# Reshaping a nanobody interface against a DUF2384 protein

The target, a DUF2384 domain-containing protein from Gammaproteobacteria (possibly just one domain of it): MNNTNIISDYMNDTEFTPKKTEGALNVALNILDKWSLSDDEKHKILGLTQSSTAINVSDIASSASTELQFRLSIIIGLKGDLRAATSSNELMSNWLKRPLSNGETPLEVLSSDDYDKMLSLRARAKSLAW

The starting binder, a nanobody of 122 residues: QVQLVESGGGLVQAGGSLRLSCAASGLTSSNFLLGWFRQAPGKEREFVAAIVSSGRTNYADSVKGRFTISRDNSKNTQYLQMNSLKPEDTAVYYCAALLRSPGSPFTWYDYWGQGTQVTVSS

Folding the sequences together gives this model.
Amino acid sequence: MNNTNIISDYMNDTEFTPKKTEGALNVALNILDKWSLSDDEKHKILGLTQSSTAINVSDIASSASTELQFRLSIIIGLKGDLRAATSSNELMSNWLKRPLSNGETPLEVLSSDDYDKMLSLRARAKSLAW
Amino acid sequence: QVQLVESGGGLVQAGGSLRLSCAASGLTSSNFLLGWFRQAPGKEREFVAAIVSSGRTNYADSVKGRFTISRDNSKNTQYLQMNSLKPEDTAVYYCAALLRSPGSPFTWYDYWGQGTQVTVSS
């Protein structure tokens, strides 16, 4: 399911340039690496349909969709949410694999096309810092 | 400076209704995500409902069909209508706003209210 209407409303901002997207993609890839995610997992979380080949950041950023820009915002924000509760990348990675109340893991939510659940996931992660 | 102030909490019997309000001040953009979260004693804060500028909503499974989130952009206010309340809905309810940082659109500022107590007695 692709929910572009909520993305369009939320991401309605002309500041999403290829250069800023490239920077955000580099930051997000480093975050995903520290969470020990495989290349296949990274591709799914970024909404990329290709197999686990090396990600060409410049090419992806130059043609980045609003969907990709939203996913980058989610990844970067989620890292900050989780860092408020722990500095351990291992604990963050473990949280990504722990089922939520509905049986889905945060990793599965991030890999889906359900952008509303991605926003909800940020809210759930913030509760860990309490 | 952004401030969020919740109101409308209180004591209510099971099966009853309450309407929470969250008034926002200091917002300079209408393009932000609004939401409600709750925290019961001894539990982690959990997501309740969210609404984006288009009016699209999302709800936690535990409140779907009973709670309705809405927003009035002319007043910079969001509302959470809570119907068919149960004792397990007892919590401090917080409203939140997420705004993207100017110049760095992939970074969000998050703002939280101080909370309003909702108590549902059986």
């Amino acid at each position: 399911m692709n929910n572009t209407n909520i993305i369009s409303d939320y991401m309605n901002d002309t500041e999403f340039t290829p250069k800023k997207t490239e920077g955000a993609l580099n930051v997000a890839l480093n975050i995903l690496d520290k969470w020990s995610l495989s290349d296949d997992e990274k591709h799914k979380i970024l909404g990329l349909t290709q197999s686990s080949t090396a990600i060409n950041v410049s090419d992806i950023a130059s043609s980045a969709s609003t969907e990709l820009q939203f996913r980058l915002s989610i990844i970067i924000g989620l890292k900050g949410d989780l860092r408020a509760a722990t500095s351990s990348n291992e604990l963050m990675s473990n949280w990504l694999k722990r089922p939520l109340s509905n049986g889905e893991t945060p990793l599965e939510v991030l890999s889906s096309d359900d952008y509303d659940k991605m926003l909800s996931l940020r809210a759930r992660a913030k509760s860990l810092a309490w | 400076q952004v401030q969020l102030v919740e109101s409308g909490g209180g004591l209510v019997q099971a099966g009853g209704s309450l309407r929470l309000s969250c008034a926002a001040s200091g917002l300079t953009s209408s393009n932000f995500l609004l939401g409600w979260f709750r925290q019961a004693p001894g539990k982690e804060r959990e997501f309740v409902a969210a609404i984006v500028s288009s009016g699209r909503t999302n709800y936690a499974d535990s409140v779907k069909g009973r709670f309705t989130i809405s927003r009035d952009n002319s007043k910079n206010t969001q509302y959470l209508q809570m119907n068919s309340l149960k004792p397990e809905d007892t919590a401090v309810y917080y409203c939140a706003a997420l705004l993207r940082s100017p110049g760095s659109p992939f970074t969000w500022y998050d703002y939280w209210g101080q909370g309003t107590q909702v108590t549902v007695s059986s």

The site is mostly helical. On the target it takes in Asp9 and Tyr10, the loop around Phe16, a patch around Ser73, and the stretch from Asp116 to the C-terminus. The nanobody meets it with all three binding loops (CDR1, CDR2 and CDR3) and part of its framework. Residues are numbered sequentially along each chain, not by an antibody scheme.

The structures and binding effects here are a prediction model's plausible guesses, and none has been measured. Each variant is built on and compared with the parent, the best design up to that point.

## The face around target Tyr10 and Leu119

The first change is W108A. In CDR3, Trp108 lies against the target's Tyr10, Ser73, Ile74, Leu119 and Arg122. The variant is predicted to bind far more weakly, and the starting design remains the parent. No reliable pose emerges, but a methyl group probably leaves too much of this largely nonpolar surface uncovered.

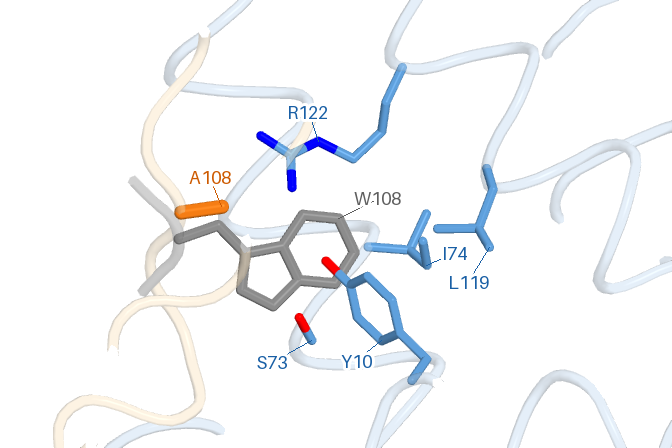
W108A beside target Tyr10, Ser73, Ile74, Leu119 and Arg122, with the old side chain in gray, the new one in orange and target residues in blue. These views use one predicted model apiece and draw its polar contacts as dashes; the discussion ignores those that don't recur across predictions.

N58L replaces a CDR2 asparagine that rests on target Asp116. Predicted affinity is about the same, so the change is not kept. Leucine still touches Asp116 and also reaches Ile6, while framework Arg45 loses contact with target Trp130. Extra nonpolar surface beside a charged residue seems to offer little.

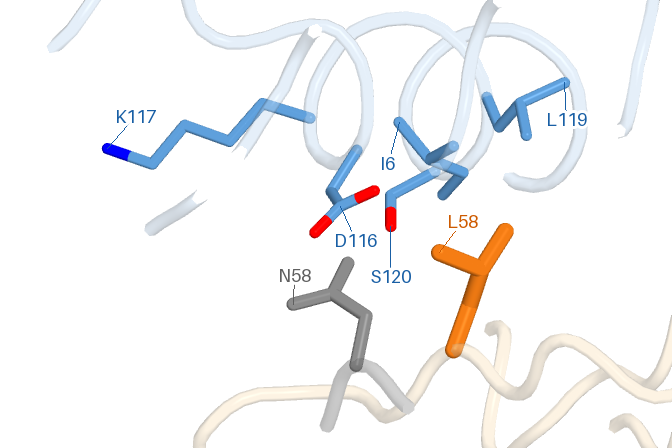
N58L with target Ile6, Asp116, Lys117, Leu119 and Ser120.

S54G+P102G puts glycine into two loops. Ser54 in CDR2 packs against target Asp9 and hydrogen-bonds to it, while Pro102 in CDR3 has no consistent target contact. Computed binding goes down, and the parent stays. The variant has no dependable pose. Losing the serine hydroxyl could matter, as could loosening the loops with glycine, but the two changes cannot be judged separately.

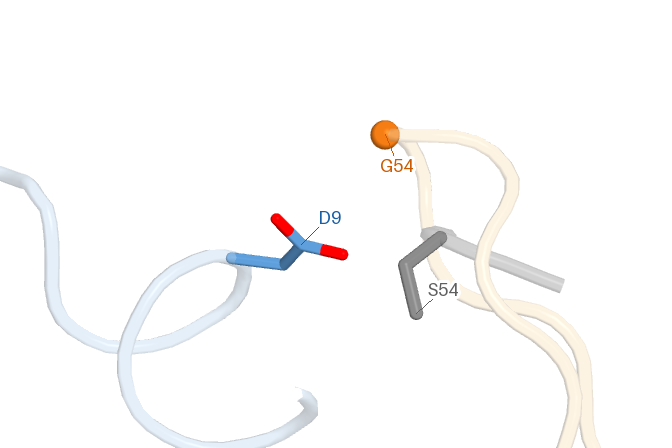
S54G next to target Asp9.

W108L again replaces the tryptophan that spans target Tyr10, Ser73, Ile74, Leu119 and Arg122. Predicted affinity increases greatly, and this variant becomes the parent. The binder shifts, with Leu108 packing against Tyr10 and Arg122 and its backbone hydrogen-bonding to Lys126. Binder Phe32 now reaches Asp9 and Tyr10, and Leu33 reaches Ser120, while Phe106 leaves Gln69 and Leu72.

Set beside the alanine result, this suggests a size preference: enough hydrocarbon to cover the surface, but little enough to let the binder settle differently. A residue with many contacts is not necessarily the best one for its position.

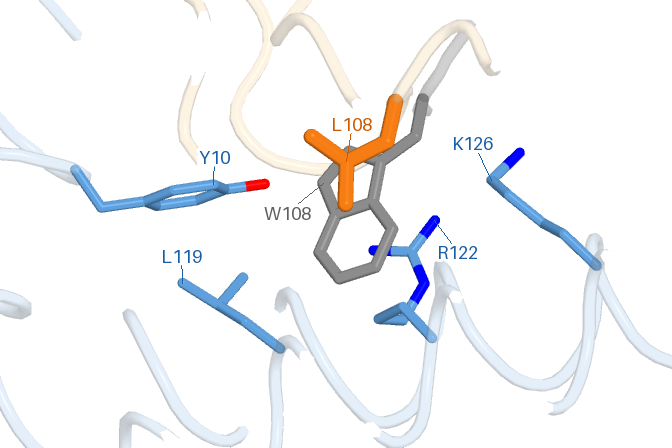
W108L with target Tyr10, Leu119, Arg122 and Lys126, the old binder laid onto the new pose.

L33V+D110H alters CDR1 and CDR3 together. Leu33 sits against target Leu119, Ser120 and Ala123, and Asp110 forms a salt bridge with target Lys126. Computed binding drops sharply, so neither change is carried forward. With no trustworthy pose, the cause is uncertain. Valine may be too short to reach the helix, and histidine gives up the negative charge facing the lysine.

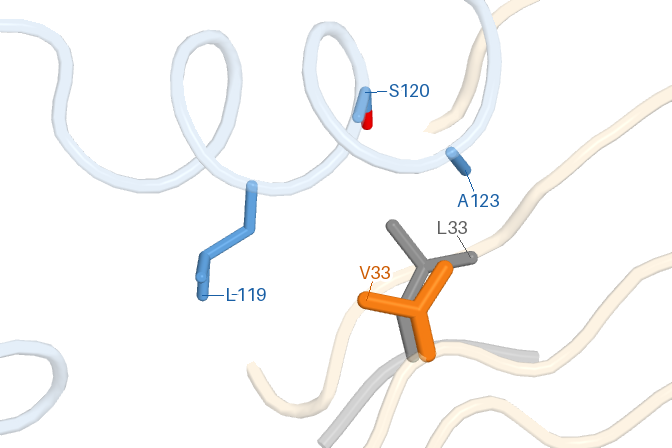
L33V with target Leu119, Ser120 and Ala123.

## CDR2 between target Ile6 and Arg124

S53W+N58D changes two CDR2 residues. Ser53 only grazes target Ile6 and Asp9, and Asn58, in the current pose, hydrogen-bonds to target Ser120. The variant is predicted to bind more tightly and takes over as parent, keeping W108L.

Trp53 spreads across Ile6, Asp9, Tyr10 and Leu119, while binder Phe32 loses its contacts with Asp9 and Tyr10. Asp58 packs against Ser120, hydrogen-bonds to Asn102 and forms a salt bridge with Arg124. A large ring suits a mostly nonpolar patch and a carboxylate suits a nearby arginine, so either change or both could explain the gain.

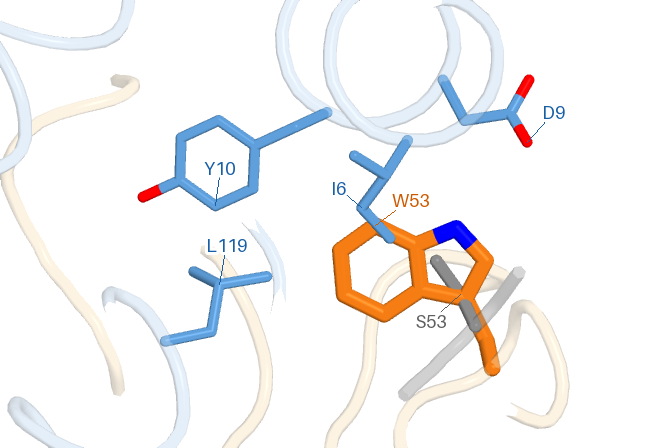
S53W with target Ile6, Asp9, Tyr10 and Leu119.

D58E adds a methylene to the side chain that contacts target Asn102, Ser120 and Arg124. Predicted affinity decreases, and the parent keeps its aspartate. Glu58 only brushes Lys117, Ser120 and Arg124, with neither the salt bridge nor the hydrogen bond. The backbones of binder Trp53 and Ser54 gain hydrogen bonds to Asp116, but packing is lost between Leu33 and Leu119, Trp53 and Ile6, and Arg56 and Asp116. The charge is unchanged, so the longer side chain probably misplaces it and disturbs the loop.

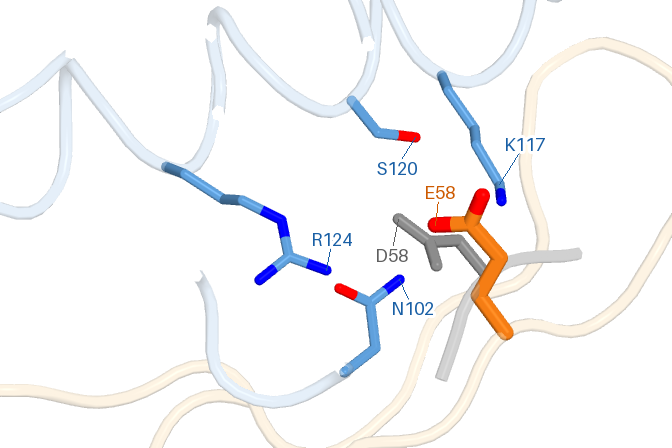
D58E with target Asn102, Lys117, Ser120 and Arg124.

Y59F removes the hydroxyl from a CDR2 tyrosine that hardly contacts target Asn102. Computed binding holds roughly steady, and the parent stands. Phe59 hydrogen-bonds through its backbone to Ser101 and Arg124, while binder Trp53 loses Tyr10 and Arg100 loses its salt bridge to Asp13. Backbone bonds need no particular side chain, and the hydroxyl appears to contribute little.

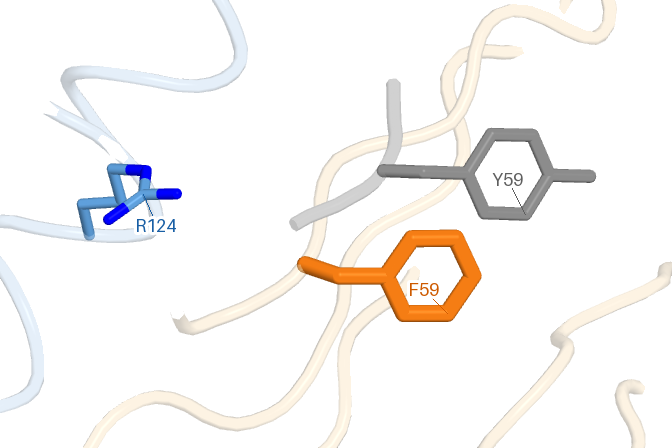
Y59F near target Arg124.

V52A+D110G trims two side chains: Val52 in CDR2, which rests on target Asp116, and Asp110 in CDR3, which pairs with Lys126. The variant is predicted to bind about as tightly as the parent and is set aside.

Ala52 still touches Asp116, but Gly110 scarcely reaches Lys126, and binder Trp53 comes away from Ile6, Tyr10 and Leu119. New contacts may compensate, from binder Phe37 to Trp130, Asp58 to Lys117 and Trp112 to Lys126. The Asp110 salt bridge thus looks dispensable here. That casts suspicion on valine in L33V+D110H, although histidine could cause trouble that glycine does not.

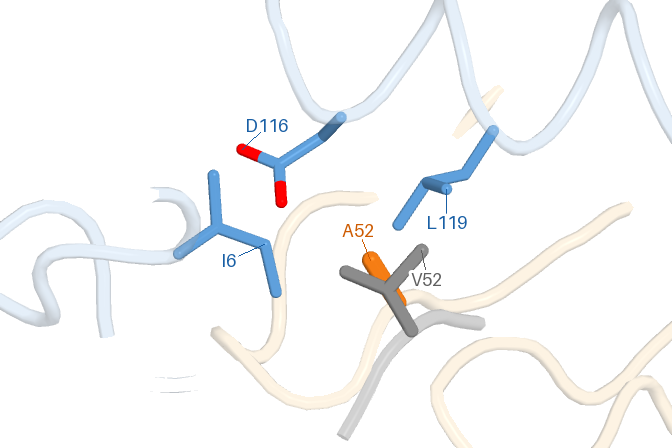
V52A with target Ile6, Asp116 and Leu119.

## CDR3 along target Tyr10, Phe16 and Arg122

P105V+F106V replaces two neighbouring rings. Pro105 packs against target Met11, Thr14, Phe16 and Ser73, with a backbone hydrogen bond to Tyr10. Phe106 lies against Phe16, Ser73 and Ile76, with a backbone hydrogen bond to Arg122. This variant is predicted to bind more weakly and is dropped.

Both backbone bonds survive, and Val105 keeps the proline's contacts while adding packing against Tyr10. However, Val106 no longer reaches Phe16, and binder Leu108 loses Tyr10. The missing aromatic contact is a plausible cause, as is the loss of proline's restraint on the loop.

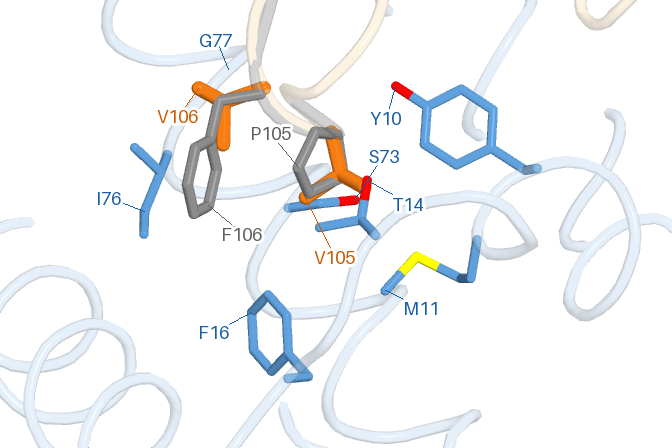
P105V+F106V with target Tyr10, Met11, Thr14, Phe16, Ser73, Ile76 and Gly77.

V52I+R100K makes two conservative changes. Val52 in CDR2 touches target Asp116, while Arg100 in CDR3 packs against Tyr10, hydrogen-bonds to its backbone and pairs with Asp13. Predicted affinity barely moves, leaving the parent in place.

Ile52 stays on Asp116, and Lys100 keeps the packing and salt bridge without the hydrogen bond. Binder Leu33 gains Ala123 and Phe37 gains Lys126, while Leu108 loses Tyr10. Either positive side chain seems to serve at 100. Position 52 appears tolerant of size, though both its changes come paired with another.

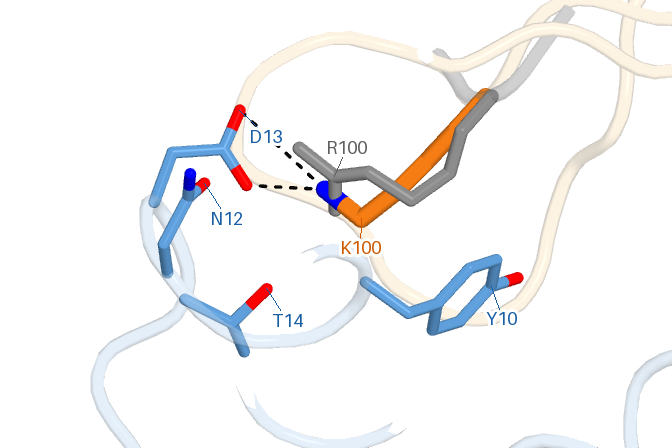
R100K with target Tyr10, Asn12, Asp13 and Thr14.

L108I moves the branch point of the leucine that packs against target Tyr10 and Arg122 and bonds through its backbone to Lys126. Computed binding is essentially level, and leucine stays. Ile108 retains only the Arg122 contact, while binder Leu33 gains Ala123 and Arg100 hydrogen-bonds to the backbone of Met11. Taken with the alanine and tryptophan results, this suggests that medium size matters more at 108 than exact shape.

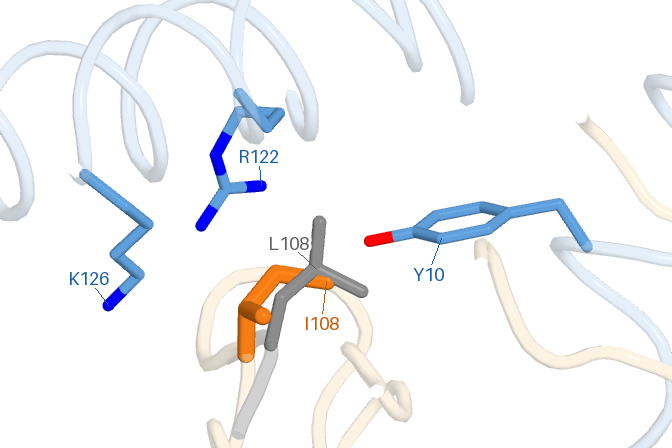
L108I with target Tyr10, Arg122 and Lys126.

## CDR1 facing target Asp9 and Leu119

N31M+L33M places two methionines in CDR1. Asn31 makes only glancing contact with target Asp9, and Leu33 packs against Leu119 and Ser120. Predicted affinity decreases, and the parent is retained.

Met31 packs against Asp9, and Met33 keeps the leucine's partners and adds Ala123, so the contacts do not explain the decline. Ordering two flexible side chains may carry a cost, as may putting a nonpolar group against a carboxylate.

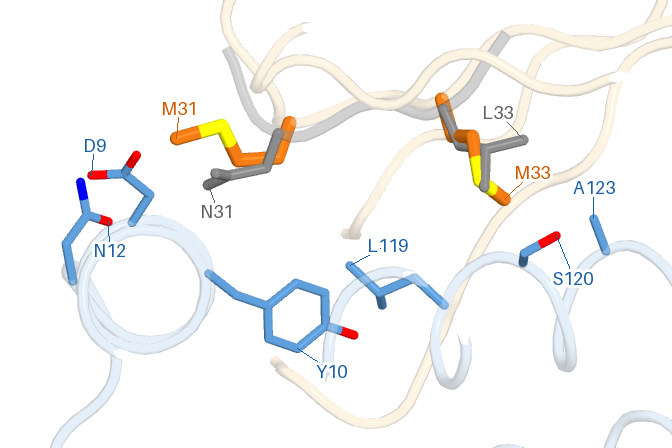
N31M+L33M with target Asp9, Tyr10, Asn12, Leu119, Ser120 and Ala123.

L33K changes only the leucine lying against target Leu119 and Ser120. The variant is predicted to bind much more weakly and is discarded. It yields no credible pose, but in the parent's arrangement lysine would probably bury a charge against a largely nonpolar part of the helix. Every variant that replaces Leu33 has lower computed binding, though only this one isolates the position.

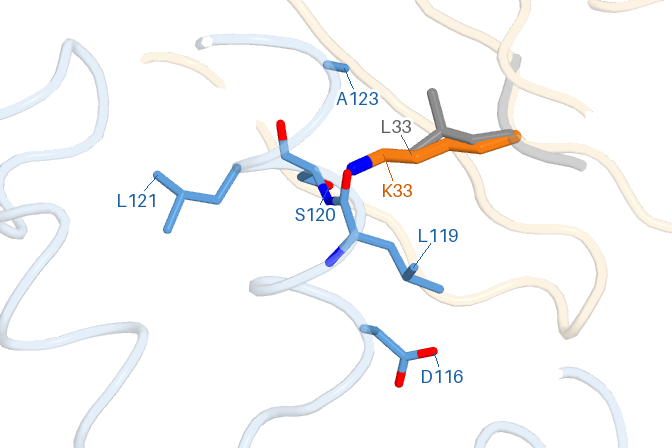
L33K with target Asp116, Leu119, Ser120, Leu121 and Ala123, the variant laid onto the earlier design's pose.

## CDR2 at target Asp114 and Asp116

R56T replaces a CDR2 arginine that forms salt bridges with target Asp114 and Asp116 and packs against the latter. Computed binding goes up, and the variant becomes the parent.

Thr56 packs against Asp116 and hydrogen-bonds to it. Elsewhere, framework Phe37 gains contact with Lys126, Glu44 meets Leu128, and Arg45 forms a backbone-to-backbone hydrogen bond with Leu128, while Leu108 loses its bond to Lys126. Salt bridges made by a long, flexible side chain can be worth less than they look. The compact threonine may serve Asp116 at lower cost while letting the framework settle against the target's tail.

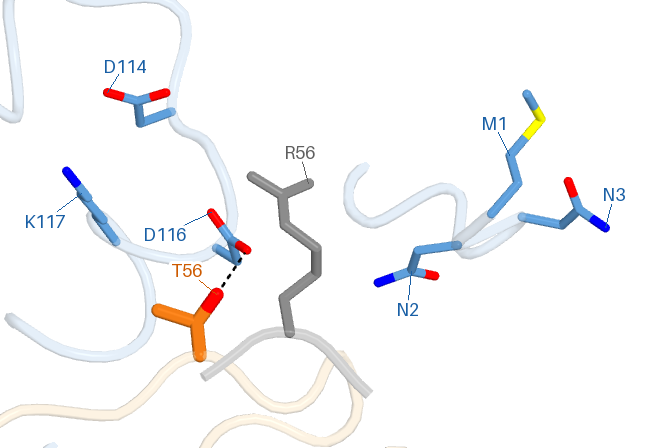
R56T with target Met1, Asn2, Asn3, Asp114, Asp116 and Lys117.

## The whole interface

The best design overall carries S53W+R56T+N58D+W108L. It is predicted to bind far more tightly than the starting nanobody, and its interface is modelled with confidence.

Its sequence is: QVQLVESGGGLVQAGGSLRLSCAASGLTSSNFLLGWFRQAPGKEREFVAAIVWSGTTDYADSVKGRFTISRDNSKNTQYLQMNSLKPEDTAVYYCAALLRSPGSPFTLYDYWGQGTQVTVSS

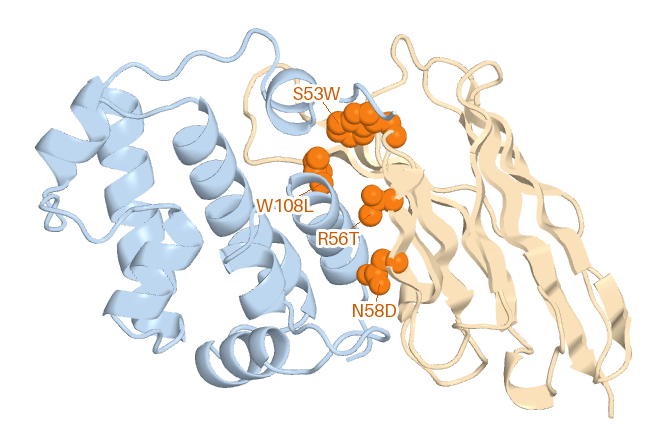
The whole final complex, with the target in pale blue, the binder in pale orange and the side chains that differ from the start as orange spheres.

The predictions favor a nonpolar core with carefully sized side chains. Binder position 108 prefers leucine or isoleucine against target Arg122, and position 33 prefers leucine against Leu119. Pro105 and Phe106 are best kept together over the Phe16 and Ser73 patch. Trp53 covers Ile6, Tyr10 and Leu119, although its benefit is seen only alongside Asp58.

Around that core, the predictions favor short polar residues: aspartate at 58 for target Arg124, and threonine at 56 for Asp116, which binder Ser54 also hydrogen-bonds in the final model. Either arginine or lysine appears acceptable at 100, near Tyr10 and Asp13. Positions 52 and 59 tolerate the modest changes tried, and the salt bridge from 110 seems optional. The framework completes the interface along target Ala123 to Ala129.

The predictions argue against alanine or tryptophan at 108, lysine at 33 and glutamate at 58. They also disfavor the pairs S54G+P102G, L33V+D110H, P105V+F106V and N31M+L33M. On this target, how well a side chain fits appears to matter more than how many contacts it makes.